Fitting an antibody Fv to the mRNA interferase YafQ

The target was YafQ from Myroides, an mRNA interferase of the kind that serves as the toxin in bacterial toxin–antitoxin systems.

Target sequence: MYQLQLTSQFKKDFKKIKNNKKRLKKVLDLIDLLIEGGVGNVPIEMRPHKLIGNWNGRLECHLESDYLIIWFEEKNPNIIRLEHVGSHSELFEWFC

Starting Fv, numbered sequentially along each chain: VH: QVQLVQSGAEVKKPGASVKVSCKASGYILSNRSIHWVRQAPGQRLEWMGWIIPGDGETRYSQKFQDRVTITRDTSTTTAYMELSSLRSEDTAVYYCALDKNPVIPRGLKIWGQGTMVTVSS VL: DIVMTQSPDSLAVSLGERATINCKSSQSVLDSEFDTNALAWYQQKPGQPPNLLIYWGSIRASGVPDRFSGSGSGTDFTLTISSLQAEDVAVYYCHQYHSSGYTFGGGTKVEIK

Computed backbone of the complex, before any changes:
Amino acid sequence: MYQLQLTSQFKKDFKKIKNNKKRLKKVLDLIDLLIEGGVGNVPIEMRPHKLIGNWNGRLECHLESDYLIIWFEEKNPNIIRLEHVGSHSELFEWFC
Amino acid sequence: QVQLVQSGAEVKKPGASVKVSCKASGYILSNRSIHWVRQAPGQRLEWMGWIIPGDGETRYSQKFQDRVTITRDTSTTTAYMELSSLRSEDTAVYYCALDKNPVIPRGLKIWGQGTMVTVSS
Amino acid sequence: DIVMTQSPDSLAVSLGERATINCKSSQSVLDSEFDTNALAWYQQKPGQPPNLLIYWGSIRASGVPDRFSGSGSGTDFTLTISSLQAEDVAVYYCHQYHSSGYTFGGGTKVEIK
């Protein structure tokens, strides 16, 4: 079990989902999987993996072909920190 | 998986107190509130209060605040609801329940099996 | 406390017909942090604890049939059963979890006509 934390940026990204109920449910269902067991609970088809470079130490998976969630995992205590959710193009804009 | 297991049925006389237990299986997140909800036969659901196990913070319904005390034992992952000065209208099923995710609330997903409390002379 | 008012108290609907249940809150249940309505709907059958159907006013919980839908915002909410089945005979409750003092509606008993 992981404790969940949300960054301010994640909350902004999350609000952009608005009335897209299918996408909203995908995000919420993934968060539940992460709380239960972290990246190890993410289905292989969602392509969970570690990021490099400016994102080093963070994890990513695909909720849709061009819709991603980015988080950080800590141990002792076990924490999932959700940092971003969005399309690939939205992701680049967040850091520009 | 979190499960809530409640103590067994109780029969009490008017004026007595009852203390119902609710044991959570697995790890408890310290900020996950545990709620108590009752239902008299053929009546509506009534929210009684909640407790946050981490710090013991409670909130009580105005209807019950003078007679209800909600406590917890962090070592056994158990919450308790005590209702004092029992009357016949306190005859009800008492439930404990919790939200699946305390940071992104989605309502009460996980419910205990219920504890029947009967108050009769 | 936020008062939750359901209507009607009871409803008789023919099999396959639409059932509509209303819930009104005394205050807005919009959570500004997530921009979502902190409003749930439950189904309760005799001898069972309540079963969560809808959260955030409109999102179906896992395993809930597509015939159940929730709508509304702010203070006015609706649960719709688009085609009533025999197994849908139950009491339905709305519930707000916006404030720290959670409250339930009075319930709506749904029966087959």

The site on YafQ ran from Met1 to Ile35, taking in the N-terminal strand and a helical face. It offered hydrophobic side chains such as Leu4, Leu6, Phe14, Leu24 and Leu28, several lysines, and Asp32. Nothing was assayed; all structures and effects on binding were predicted by a model.

The first variant combined heavy p.Asn31Val, heavy p.Val103Glu and light p.His98Leu. Of the old residues only Val103 had steady contacts, against target Leu4 and Leu6. Set against the starting design, it showed a predicted gain in affinity, and all three changes were kept. Val31 now lay against target Gln3, Glu103 only grazed the leucines, and Leu98 made no steady contact. The added packing may have helped, though no change was tested alone.

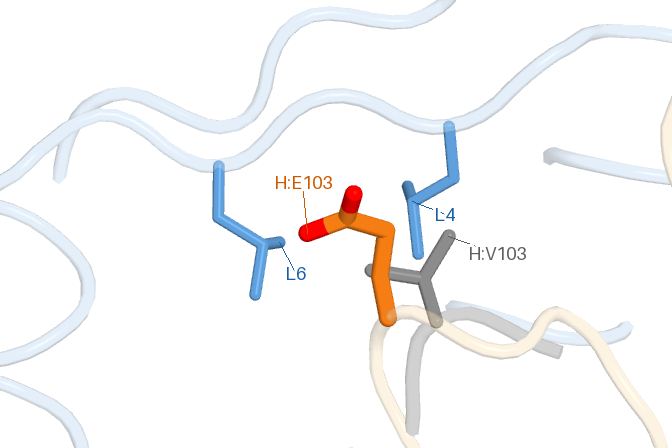
Heavy p.Val103Glu beside target Leu4 and Leu6, with the old side chain gray, the new one orange and target residues blue. The close-ups each come from a single predicted structure, whose polar contacts are dashed; a bond that most other predictions lack is treated as absent in the text.

Next came heavy p.Asn101Asp with light p.Ser32Asp and p.Phe34Gly. Asn101 had brushed target Leu4 and Ile35, Ser32 had a backbone hydrogen bond to target Lys15, and Phe34 had rested on target Leu6 and Phe14. The computed outcome was a steep decline in binding, and the changes were dropped. The Fv could not be placed reliably. Glycine may have left a hydrophobic patch uncovered, or Asp101 may have been repelled by target Asp32.

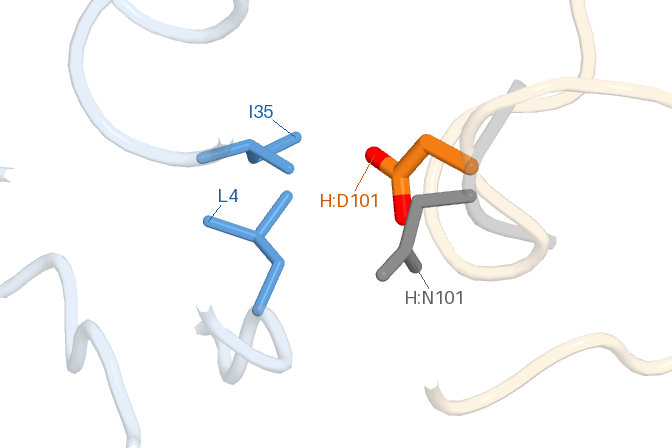
Heavy p.Asn101Asp with target Leu4 and Ile35.

Heavy p.Ile28Asp and light p.Phe34Leu replaced an isoleucine at the fringe of target Met1 and that same phenylalanine. This variant was predicted to be a stronger binder and became the best design so far. Asp28 remained peripheral, while Leu34 kept target Phe14 but lost Leu6, and some light-chain packing against lysines disappeared. The contacts did not explain the gain, although aspartate may suit an exposed position near a basic protein.

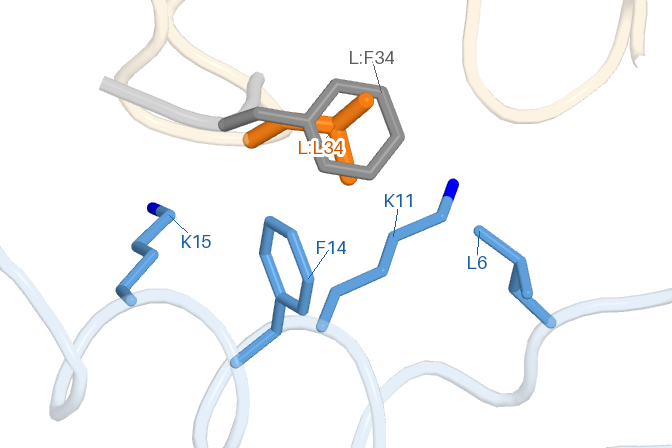
Light p.Phe34Leu with target Leu6, Lys11, Phe14 and Lys15.

Light p.Leu34Tyr and p.Tyr55Lys altered residues lying on target Phe14 and Leu28, respectively. With these in the sequence, predicted affinity was far lower, so both were discarded. No trustworthy pose emerged. Lysine would bring charge to a hydrophobic contact on a lysine-rich face, which seemed the likelier problem, but the tyrosine could have contributed.

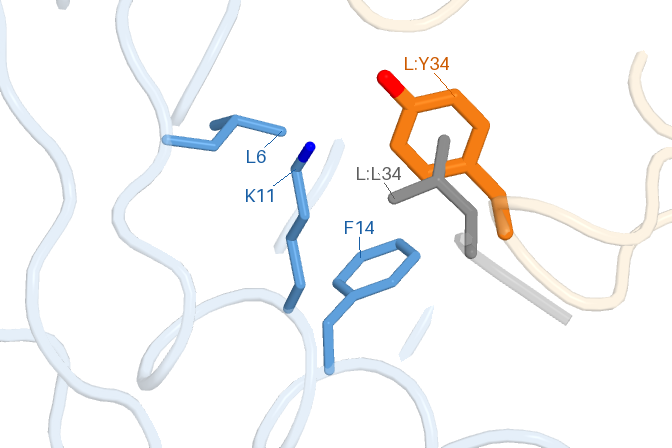
Light p.Leu34Tyr with target Leu6, Lys11 and Phe14.

Heavy p.Glu103Met was paired with light p.Trp56Leu. Glu103 had by now settled against target Leu4, and Trp56 spanned target Phe14, Leu24 and Leu28. Modelled binding held about level, and the pair was not adopted. Leu56 retained only Leu24, but Met103 added target Leu6, and heavy Ile104 shifted from Leu4 to Phe14 and Leu28. The heavy chain may have made up for the missing ring.

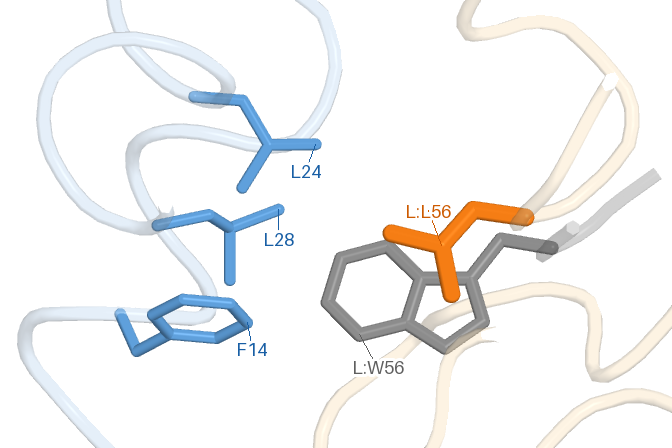
Light p.Trp56Leu with target Phe14, Leu24 and Leu28.

Light p.Glu33Asp shortened a residue salt-bridged to target Lys11, and light p.Ile59Leu reshaped one touching target Lys21 and Leu24. In the model the Fv held the target more firmly, and both changes were carried forward. Asp33 kept the bridge and also packed against Lys11, while Leu59 kept the same partners. A snugger fit at the lysine was a plausible reason, though either change could have been responsible.

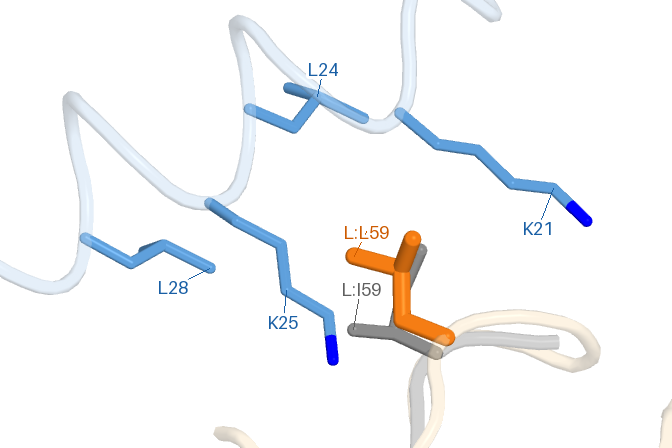
Light p.Ile59Leu with target Lys21, Leu24, Lys25 and Leu28.

Heavy p.Ser30Thr and p.Gly54Leu fell at positions with no lasting target contact. Against the best design so far, predicted affinity was essentially unchanged, and neither was kept. Thr30 stayed clear, while Leu54 reached target Gln3. Extra packing on this polar residue apparently added little.

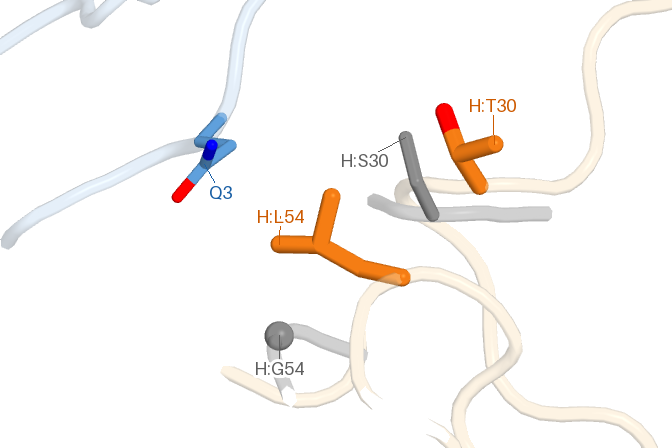
Heavy p.Gly54Leu and p.Ser30Thr with target Gln3.

Heavy p.Ile104Met and light p.Ser32Asp followed, where Ile104 had leaned on target Leu4 and Ser32 had hydrogen-bonded to target Lys15. The computed outcome was no real change in binding, and the pair was set aside. Met104 spread across target Leu4, Leu6, Phe14, Leu28 and Ile31, so broader contact did not guarantee a benefit. Asp32 of the light chain preserved the backbone bond, making it an unlikely cause of the earlier collapse.

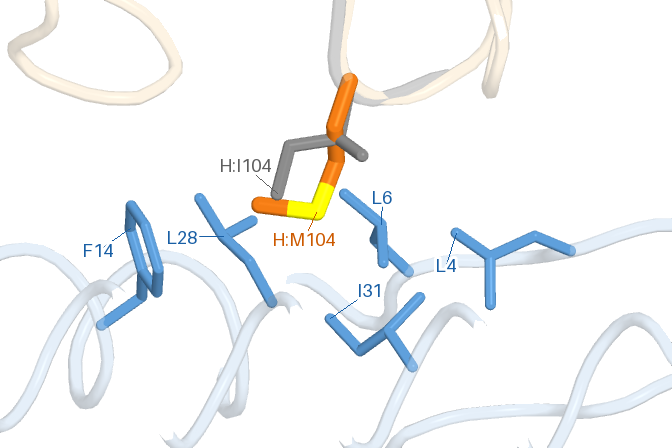
Heavy p.Ile104Met with target Leu4, Leu6, Phe14, Leu28 and Ile31.

Heavy p.Asn101Arg and light p.Asp33Ser replaced the asparagine now resting on target Ile35 and the aspartate paired with target Lys11. This variant was predicted to be a much weaker binder and was rejected. Arg101 looked well connected, touching target Ile35, hydrogen-bonding to the Leu28 backbone and forming a salt bridge with Asp32. Ser33, however, lost the Lys11 bridge. That loss may have dominated, or arginine may have crowded an acid already served by heavy Lys100 and Arg106.

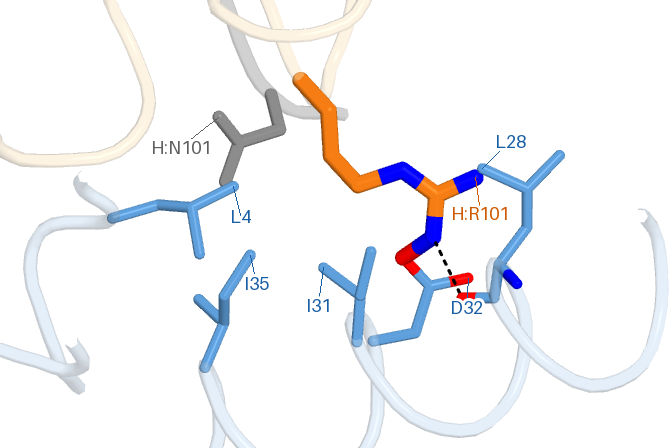
Heavy p.Asn101Arg with target Leu4, Leu28, Ile31, Asp32 and Ile35.

Heavy p.Tyr27Trp and p.Asp28Ile came with light p.Trp56Thr. Tyr27 had packed against target Met1, Asp28 had skimmed it, and Trp56 had covered target Phe14, Leu24 and Leu28. Once they were in place, predicted affinity was lower, and none was retained. Trp27 only grazed Met1, Ile28 had no steady contact, and heavy Val31 let go of target Gln3. Thr56 scarcely reached Leu24. Thinner packing at both ends of the site probably contributed.

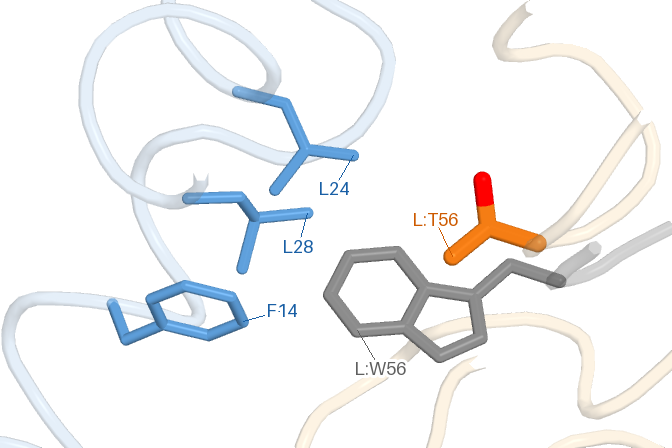
Light p.Trp56Thr with target Phe14, Leu24 and Leu28.

Heavy p.Gly56Ala and light p.Gly57Ala added methyl groups where neither glycine had engaged the target. Binding was predicted to hold, and the glycines stayed. The alanines made no steady contact either, suggesting that both loops simply tolerated them.

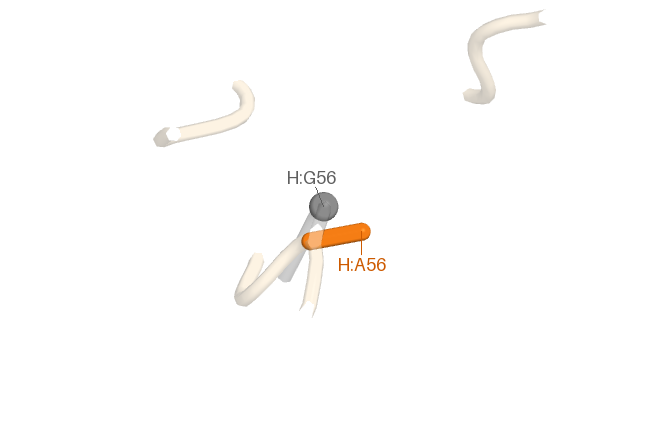
Heavy p.Gly56Ala, with no target residue close enough to draw.

Heavy p.Asp28Gly and p.Asn101Val changed the residues beside target Met1 and on target Ile35. The modelled Fv held the target less firmly, and both were dropped. Gly28 stayed marginal and Val101 only brushed Ile35 and its neighbors, although light Asp35 gained a salt bridge to target Lys18. Looser packing or the lost negative charge could have accounted for the decline.

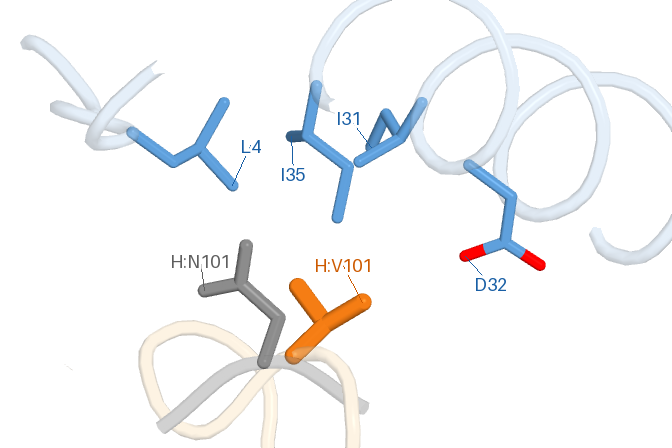
Heavy p.Asn101Val with target Leu4, Ile31, Asp32 and Ile35.

Heavy p.Asp28Leu joined light p.Leu34Phe and p.Trp56Ile. Asp28 had skimmed target Met1, Leu34 now sat loosely near target Leu6, Lys11, Phe14 and Lys15, and Trp56 lay across the hydrophobic patch. The variant showed a predicted loss in affinity and was not kept. Phe34 packed against Leu6, Lys11 and Phe14, but light Asp33 lost its bridge to Lys11. Ile56 hardly met target Leu24 and Leu28, and heavy Leu28 made no steady contact. The missing bridge and tryptophan may have outweighed the new packing.

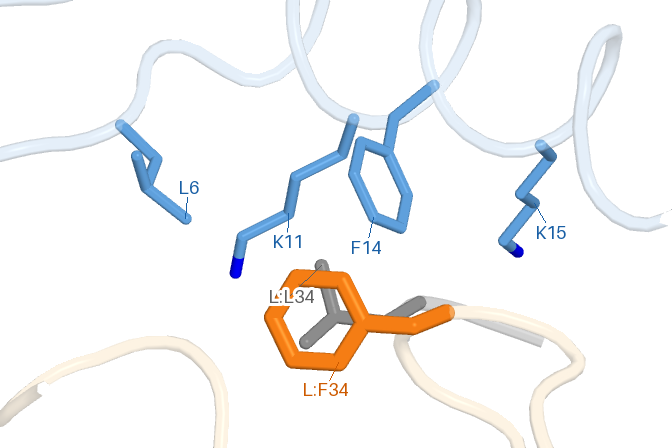
Light p.Leu34Phe with target Leu6, Lys11, Phe14 and Lys15.

Light p.Thr36Val and p.Ser58Asp altered residues just within reach of target Phe14 and Lys21, respectively. The computed outcome was about the same binding, so neither was taken up. Val36 remained marginal, while Asp58 formed a salt bridge with Lys21. Such a bridge, if exposed, may barely repay the cost of shedding water.

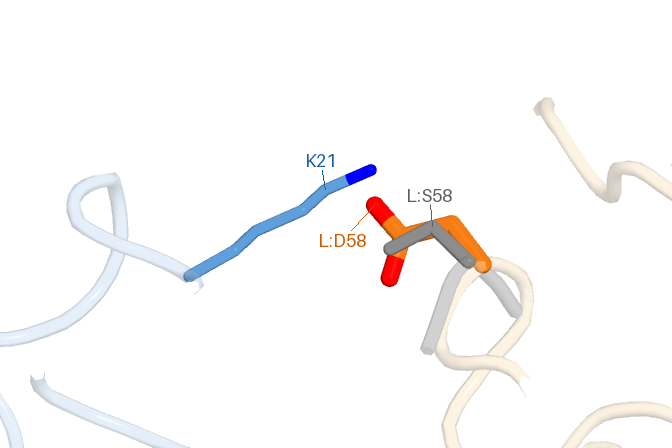
Light p.Ser58Asp with target Lys21.

Heavy p.Arg32Asn was combined with light p.Asp33Glu and p.Thr36Ser. Arg32 had brushed target Met1, Tyr2 and Ile35, Asp33 had engaged target Lys11, and Thr36 had grazed target Phe14. This variant was predicted to be a weaker binder and was discarded. Asn32 and Ser36 lost those faint contacts, and Glu33 kept the bridge without the packing. This fitted a preference for aspartate, without isolating it.

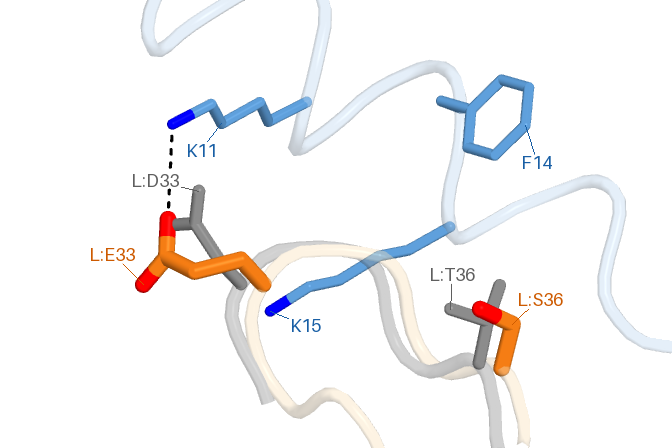
Light p.Asp33Glu and p.Thr36Ser with target Lys11, Phe14 and Lys15.

The best design overall carried heavy p.Ile28Asp, p.Asn31Val and p.Val103Glu, with light p.Glu33Asp, p.Phe34Leu, p.Ile59Leu and p.His98Leu. It was predicted to bind far better than the start, with moderate confidence in the modelled interface.

Final sequence: VH: QVQLVQSGAEVKKPGASVKVSCKASGYDLSVRSIHWVRQAPGQRLEWMGWIIPGDGETRYSQKFQDRVTITRDTSTTTAYMELSSLRSEDTAVYYCALDKNPEIPRGLKIWGQGTMVTVSS VL: DIVMTQSPDSLAVSLGERATINCKSSQSVLDSDLDTNALAWYQQKPGQPPNLLIYWGSLRASGVPDRFSGSGSGTDFTLTISSLQAEDVAVYYCHQYLSSGYTFGGGTKVEIK

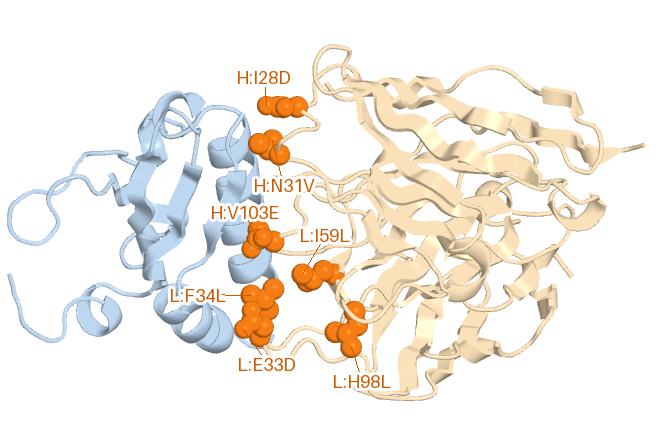
The final complex, with the target pale blue, the Fv pale orange and side chains differing from the start as orange spheres.

The predictions favored a hydrophobic center with complementary charges around it. Light Tyr55, Trp56 and Leu59 together covered target Phe14, Leu24 and Leu28, with leucine at light 34 nearby. An acid at light 33, preferably aspartate, paired with target Lys11, while heavy Lys100 and Arg106 met target Asp32. Heavy Tyr27, Val31, Glu103 and Ile104 packed along the target's N-terminal stretch, and heavy Asn101 lay on Ile35.

Predicted binding fell whenever heavy Asp28 or Asn101 was replaced or the Lys11 bridge was lost. It also fell in variants with glycine or tyrosine at light 34, lysine at light 55, or a β-branched residue at light 56. Because changes always came in groups, these were cautions rather than individual verdicts, and extra contacts alone were no assurance of a predicted gain.